# Designing a nanobody against a Bacillales core-binding domain

The target is a core-binding (CB) domain-containing protein from Bacillales.

Target sequence: MQKKSDFENWLNNSTSLSSSTISKYSGAINTMSKELSNYSYIEGSLYNLTDPGEIEGKLRKYLSIPEYCEKDRRGNRMYSNALKYYIAYSKELGSVLRNN

Starting nanobody, numbered sequentially along the chain: QVQLQESGGGLVQAGGSLRLSCAVSGIDVSAVNMYWYRQAPGKQRELVAIIFTFDLKDYADSAKGRFTISRDNTKNTVYLQMDNLKPEDTAVYYCNARAGGVEYWGQGTQVTVSS

Folding the sequences together gives this model.
């Protein structure tokens, strides 16, 4: 819960997105978590992930599944955009001089 | 050793255009979120535009339809194209990078729009 709330606060403080859009994006992360868990691509929630590269990998995995790629397309990219914002958030949390 | 340097400001007549540049060293602009802010005399600093990873972009209401943020990864530079400029756009414009819990700011570039 705190991880979702922290993301919502960041969206509110760092973007011009409406509260309605923030709620849709934060909720979409939970939906995507359940969907990826059904394929055993994650355990638990995407909100448990903090490394940007790992989250980017899950976004690619999600869109590689034809059902979810099509759902995202029909939904005007709501799911992919939500996770892209979460990746953007995670990049602000880490060290500037990350070890690669 | 992260450094941001804005350029491209100046005096322009209302209705004109300017392109601001933010040259970045010490980090890759493709790996971090990049922001443009402005501050007019006697006013609080305000957000103008954001470019996130994946070229996801966000604009303040005052900038929508007139300003475009972009990034050139080969030059490690972020741009703000400002069209149809108005006297209200007169301000010092700052670029800002946010990464790993730290904010980096440039020195700012003055934009003055004459009526």
């Amino acid at each position: 819960m705190q991880k979702k709330s922290d993301f919502e606060n960041w969206l509110n403080n760092s973007t011009s997105l409406s509260s309605s859009t923030i709620s849709k994006y934060s909720g979409a992360i939970n939906t995507m978590s359940k969907e990826l868990s059904n394929y055993s691509y994650i355990e638990g929630s995407l909100y448990n992930l903090t490394d940007p590269g790992e989250i980017e990998g899950k976004l690619r995995k999600y869109l590689s599944i034809p059902e979810y790629c099509e759902k995202d397309r029909r939904g005007n990219r709501m799911y992919s955009n939500a996770l892209k914002y979460y990746i953007a958030y995670s990049k602000e949390l880490g060290s500037v001089l990350r070890n690669n | 050793q992260v450094q941001l340097q804005e350029s491209g400001g100046g005096l322009v007549q209302a209705g004109g255009s300017l392109r601001l540049s933010c040259a970045v060293s010490g980090i890759d602009v493709s790996a971090v979120n990049m922001y443009w802010y402005r501050q007019a005399p006697g006013k609080q600093r305000e957000l103008v535009a954001i470019i996130f990873t994946f070229d996801l972009k966000d604009y303040a209401d005052s900038a929508k339809g007139r300003f475009t943020i972009s990034r050139d990864n080969t030059k490690n530079t972020v741009y703000l194209q400002m069209d149809n400029l108005k006297p209200e756009d007169t301000a010092v414009y700052y670029c800002n990078a946010r990464a790993g819990g730290v904010e980096y700011w440039g020195q700012g570039t003055q934009v003055t729009v004459s009526s």

All structures and binding effects here are computed predictions, with no experimental measurement behind them.

## Mutant 1

Q: In the binder's CDR2, T53 rests against target K91, while D58 packs on target T15 and S16 and hydrogen-bonds to S16. Going by the prediction, are T53->V and D58->N a keep, a cut, or indifferent?

A: Keep; predicted binding improves, and this becomes the running best. V53 adds packing on target A88, and N58 trades the bond to S16's side chain for one to target Y85. A more hydrophobic residue at 53 or a neutral amide at 58 may help, but their effects cannot be separated.

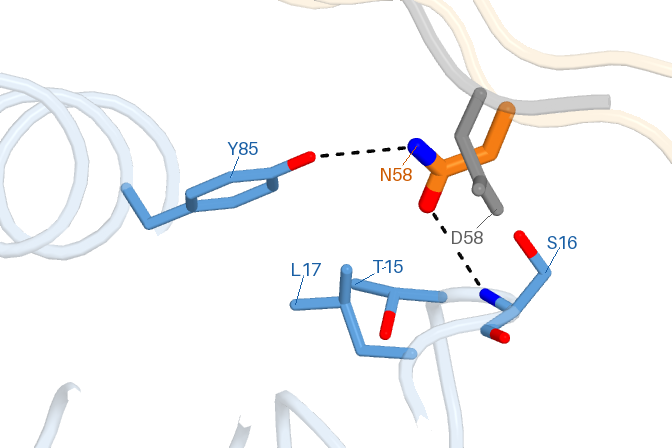
D58->N near target T15, S16, L17 and Y85, with the old side chain gray, the new one orange and target residues blue. Only one of the repeated predictions is pictured each time, with dashes for its possible hydrogen bonds; some don't hold up in repeat predictions, and the text doesn't count them.

## Mutant 2

Q: Binder R98, in CDR3, lies against target E92. Can the R98->K variant out-bind the running best in the model?

A: Yes, it is predicted to, and K98 is carried forward. Lysine keeps both the positive charge and the packing on E92, so the contacts do not explain the gain.

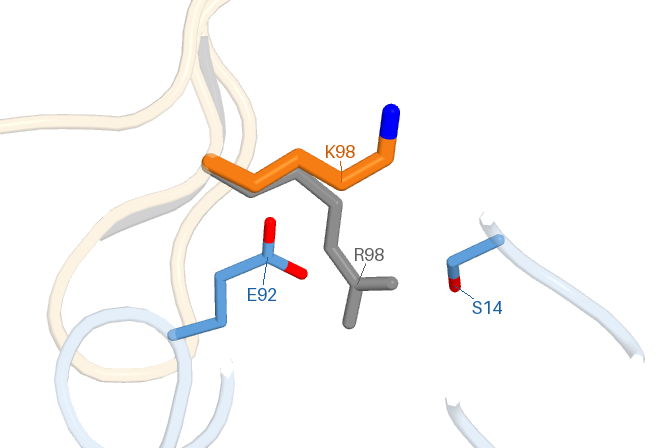
R98->K with target S14 and E92.

## Mutant 3

Q: Binder N33, in CDR1, hydrogen-bonds to target E92 and the A88 backbone. In CDR2, F54 packs on target E56, K84 and I87, and Y59 grazes S16. Indicate whether N33->P, F54->Y and Y59->F together raise, lower, or preserve predicted binding.

A: They lower it sharply. Y54 gains a hydrogen bond to E56, but P33 only brushes E92, and binder Y35 loses its hold on that glutamate. Proline cannot donate hydrogen bonds, making it a plausible, though unisolated, cause.

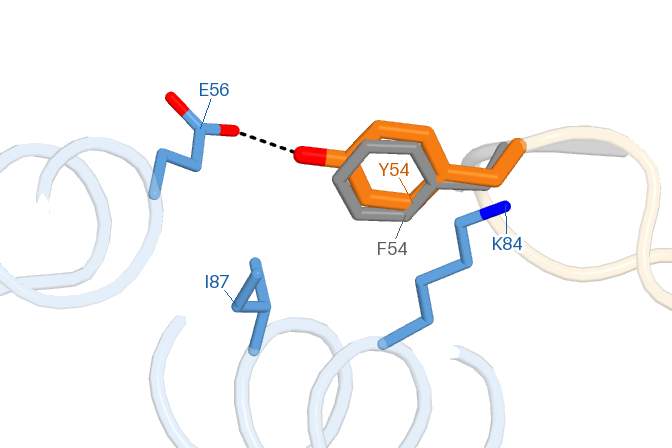
F54->Y with target E56, K84 and I87.

## Mutant 4

Q: Binder L56, in CDR2, packs on target K84 and Y85, and G100, in CDR3, bonds backbone to backbone with target K91. Following L56->V and G100->L, how does modelled binding compare with the running best?

A: It is far worse. Both positions keep their partners, although binder N58 loses its bond to Y85. Valine may fill the space less well, or the loop may need glycine's flexibility; the contacts do not settle it.

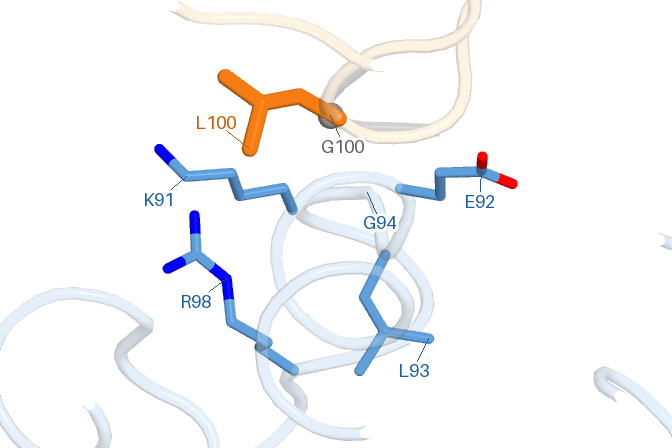
G100->L with target K91, E92, L93, G94 and R98.

## Mutant 5

Q: Binder Y35, in CDR1, packs on and hydrogen-bonds to target E92. Binder N58 bonds to target Y85 and the S16 backbone. Which direction does predicted binding move with Y35->S and N58->L?

A: Steeply downward, leaving no reliable model of the complex. Serine is probably too short to reach E92, and leucine's side chain cannot hydrogen-bond. Either loss could be responsible.

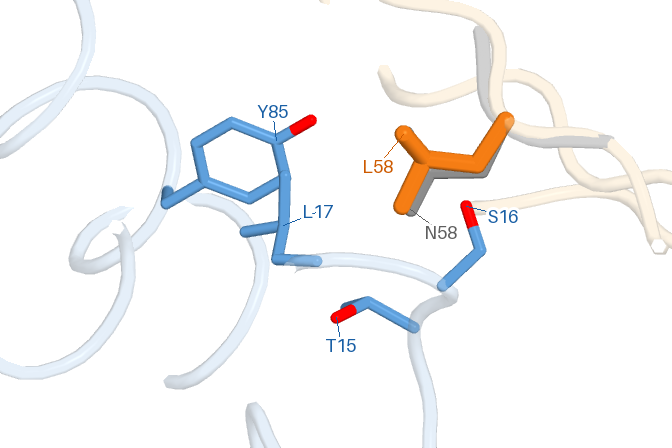
N58->L, overlaid on the earlier design's pose, with target T15, S16, L17 and Y85.

## Mutant 6

Q: Binder Y35 holds target E92, and F52, in CDR2, sits against target W10, T15, Y85 and A88. Is the variant with Y35->W and F52->W predicted to bind more strongly?

A: No, it appears to bind much more weakly and cannot be placed with confidence. The larger rings may crowd the interface, and tryptophan lacks the hydroxyl that Y35 offers E92.

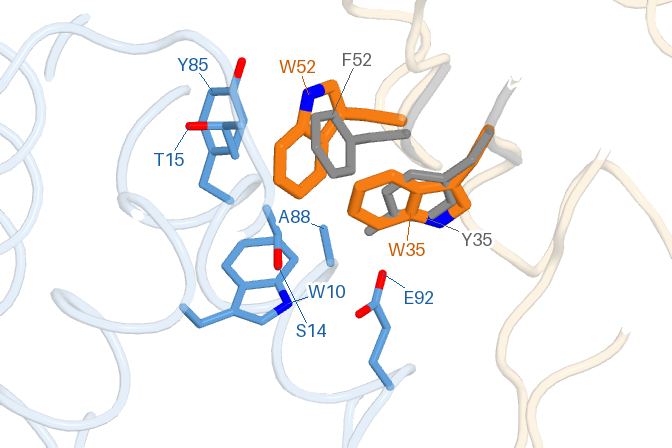
F52->W and Y35->W, overlaid on the earlier design's pose, with target W10, S14, T15, Y85, A88 and E92.

## Mutant 7

Q: In the binder's CDR2, I50 grazes target S14 and T15, F52 covers the patch around target W10, and K57 has no lasting contact. What is the call on I50->T, F52->L and K57->I: keep, cut, or indifferent?

A: Keep; computed binding improves, and all three join the running best. T50 hydrogen-bonds to the S14 backbone, L52 packs on target W10, Y85 and A88, and I57 still has no steady partner. Binder Y35 and framework L47 now also rest on S14. Smaller side chains may let this surface settle closer, though no single substitution can take the credit.

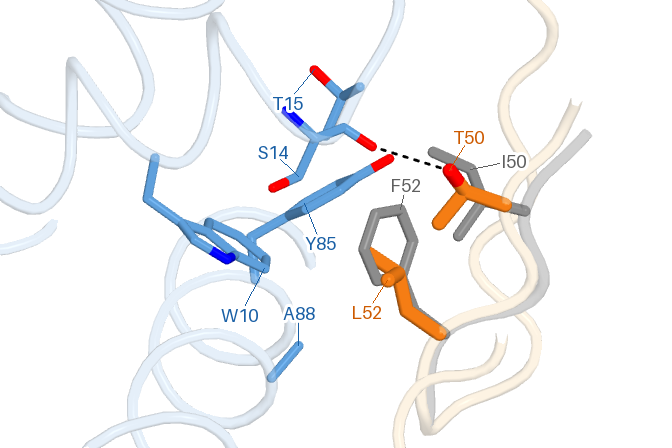
F52->L and I50->T with target W10, S14, T15, Y85 and A88.

## Mutant 8

Q: Binder N33 bridges the target's A88 backbone and E92 side chain. Can the N33->R variant out-bind the running best in the model?

A: No, it is predicted to fall far short, with no trustworthy binding pose. This substitution stands alone, so position 33 clearly matters. Despite a charge that complements E92, arginine is probably too long to reproduce asparagine's close hydrogen bonds.

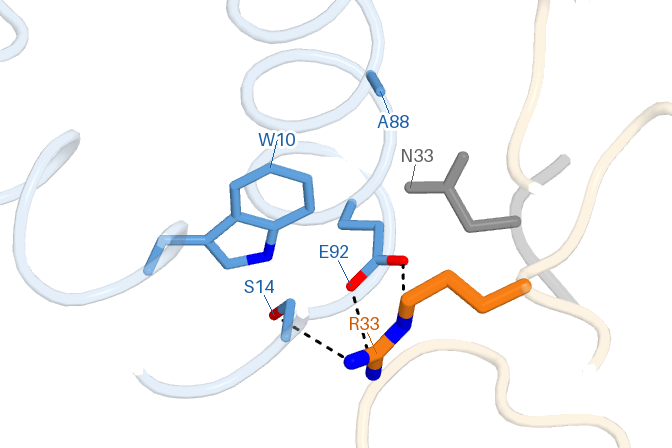
N33->R with target W10, S14, A88 and E92.

## Mutant 9

Q: Binder A31, in CDR1, bonds through its backbone to target K91, and L52 packs on target W10, Y85 and A88. Indicate whether A31->S and L52->Y raise, lower, or preserve predicted binding.

A: They lower it. S31 keeps the backbone bond, and Y52 adds packing on target T15 and a bond to the S14 backbone. However, binder Y35 and L47 lose their packing on S14, perhaps because the ring pushes that region away.

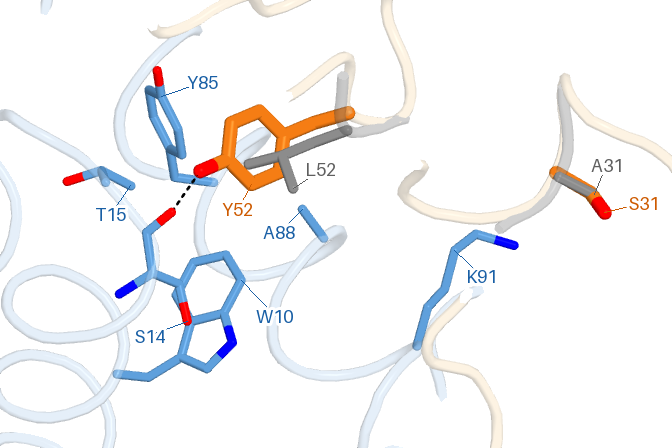
L52->Y and A31->S with target W10, S14, T15, Y85, A88 and K91.

## Mutant 10

Q: Binder L52 lies on target W10, Y85 and A88. Following L52->Y alone, how does modelled binding compare with the running best?

A: It is worse, so the tyrosine is enough to cause a decline. Y52 bonds to the target's S14 backbone, while binder T50 loses its bond there and Y35 and L47 again lose their packing. The new hydrogen bond seems to cost more than it brings.

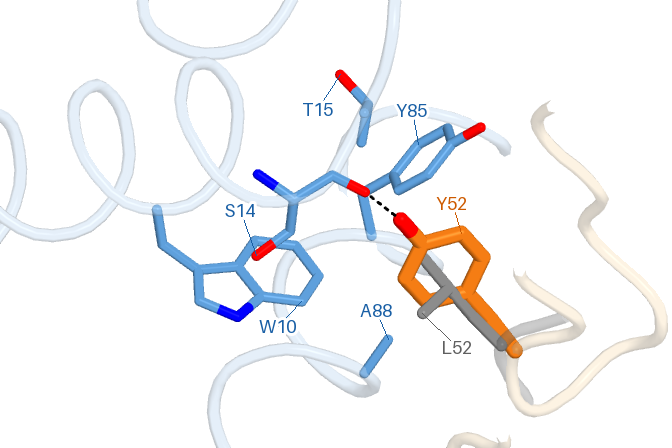
L52->Y with target W10, S14, T15, Y85 and A88.

## Mutant 11

Q: In the binder's CDR3, A99 lightly touches target K91 and E92, and G100 bonds to the K91 backbone. Which direction does predicted binding move with A99->W and G100->K?

A: Far downward, and no dependable pose emerges. Large side chains may obstruct the close approach of the backbones, and lysine could also be repelled by K91.

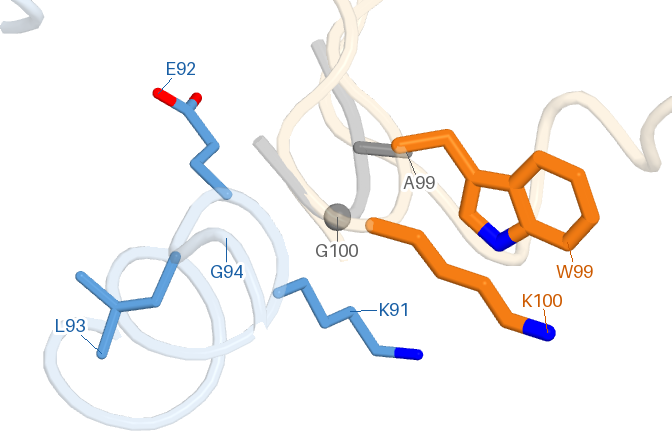
G100->K and A99->W, overlaid on the earlier design's pose, with target K91, E92, L93 and G94.

## Mutant 12

Q: Binder N58 packs on target T15 and hydrogen-bonds to S16 and Y85. Is the N58->T variant predicted to bind more strongly?

A: No, it appears comparable, and N58 stays. T58 keeps the bond to the S16 backbone but loses those to the S16 and Y85 side chains. New packing on target S16 and L17, plus a bond from binder A60's backbone to S16, may compensate.

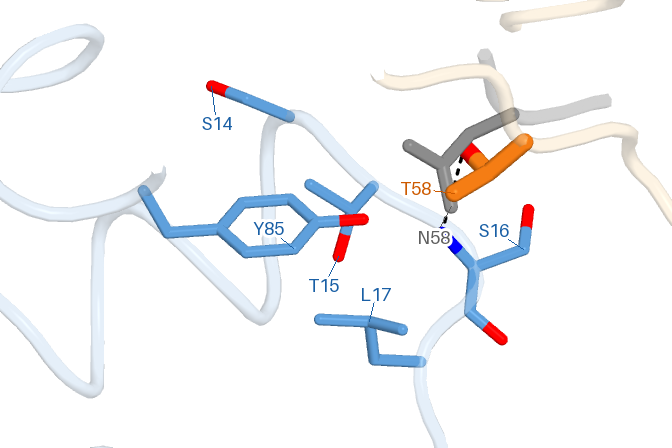
N58->T with target S14, T15, S16, L17 and Y85.

## Mutant 13

Q: Binder L56 packs on target K84 and Y85, K98 lies against target E92, and G101 bonds to the backbone of target E92 and L93. Make the call on L56->I, K98->L and G101->R: keep, cut, or indifferent?

A: Cut; predicted binding worsens greatly. I56 keeps its partners, and L98 packs on E92 and the target's own R98. But R101 only skims target L93 and S95, and both its backbone bonds and G100's vanish. New contacts from binder Y35, Y37 and N96 to target R98 evidently do not offset the damage, which may come from disturbed backbone pairing or the lost charge beside E92.

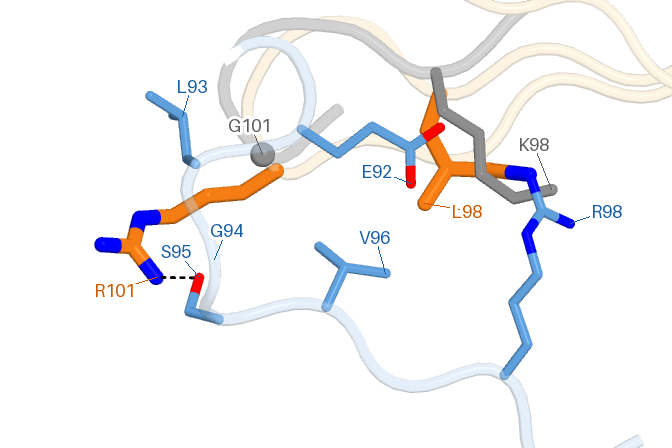
K98->L and G101->R with target E92, L93, G94, S95, V96 and R98.

## Mutant 14

Q: Binder N33 bonds to target A88 and E92, L56 packs on target K84 and Y85, and G100 bonds to target K91. Can a variant with N33->D, L56->D and G100->K out-bind the running best in the model?

A: No, it is expected to fall far short, and its placement is uncertain. D33 would put a negative charge beside E92 and remove the amide donor. Losing leucine's packing or glycine's flexibility could also contribute.

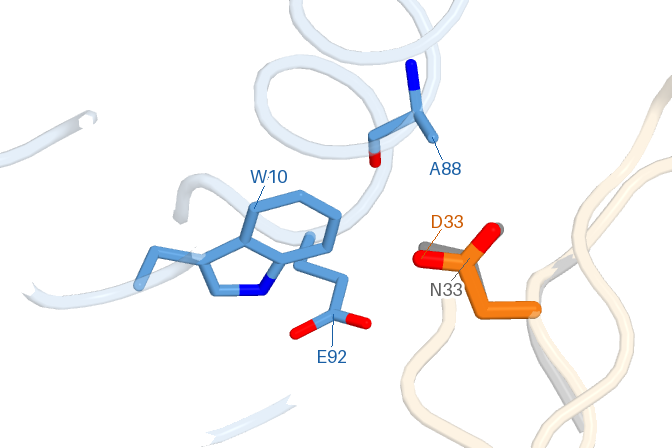
N33->D, overlaid on the earlier design's pose, with target W10, A88 and E92.

## Mutant 15

Q: Binder A31 reaches target K91 through a backbone hydrogen bond. Indicate whether A31->Y raises, lowers, or preserves predicted binding.

A: It preserves it, and A31 stays. Y31 makes the same bond and adds no contact, suggesting that the side chain matters little here.

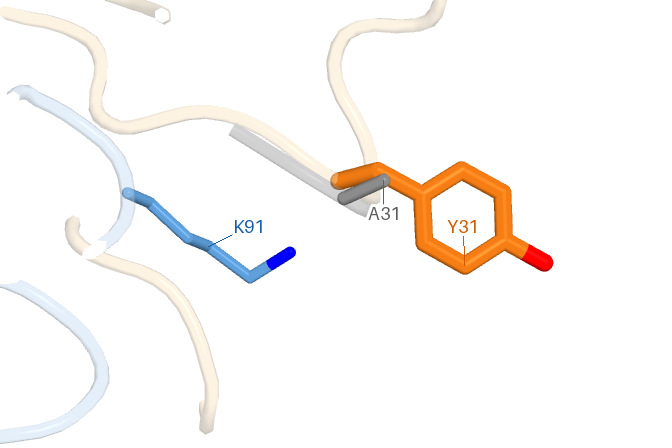
A31->Y with target K91.

## Mutant 16

Q: Binder N33 holds target A88 and E92, L56 rests on target K84 and Y85, and G100 pairs with the target's K91 backbone. Following N33->S, L56->D and G100->S, how does modelled binding compare with the running best?

A: It is much worse, with no convincing bound arrangement. S33 may be too short to bridge its partners, D56 gives up a hydrophobic surface, and S100 may stiffen the loop. Their individual effects are unknown.

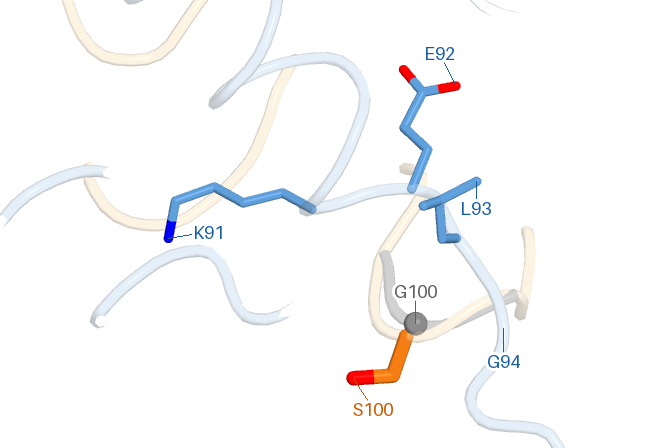
G100->S, overlaid on the earlier design's pose, with target K91, E92, L93 and G94.

## What the target wants from a binder

The best design overall is mutant 7, which carries I50->T, F52->L, T53->V, K57->I, D58->N and R98->K. It is predicted to bind far better than the starting nanobody, with a confidently modelled interface.

Final sequence: QVQLQESGGGLVQAGGSLRLSCAVSGIDVSAVNMYWYRQAPGKQRELVATILVFDLINYADSAKGRFTISRDNTKNTVYLQMDNLKPEDTAVYYCNAKAGGVEYWGQGTQVTVSS

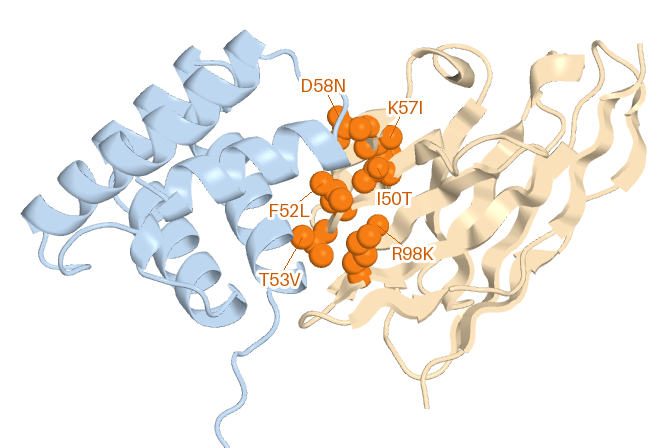
The final complex, with the target pale blue, the binder pale orange and side chains that differ from the start as orange spheres.

Around target E92, the predictions favor hydrogen-bond donors of the right length, binder N33 and Y35, with lysine preferred over arginine at 98. Along target K91 to L93, they favor keeping binder G100 and G101 for backbone pairing, although neither glycine was changed alone.

In CDR2, the favored design uses hydrophobic side chains: L52 on target W10, Y85 and A88, V53 on A88 and K91, F54 on E56, K84 and I87, and L56 on K84 and Y85. Along target S14 to S16, small polar residues suit: T50 in the binder, and asparagine or threonine at 58. Binder position 31 accepts either alanine or tyrosine.

The clearest things to avoid are arginine at binder position 33 and tyrosine at 52. More tentatively, since the evidence comes from combined substitutions, the predictions disfavor other replacements of N33, any tested replacement of Y35 or L56, tryptophan at 52, and added bulk at 99 to 101.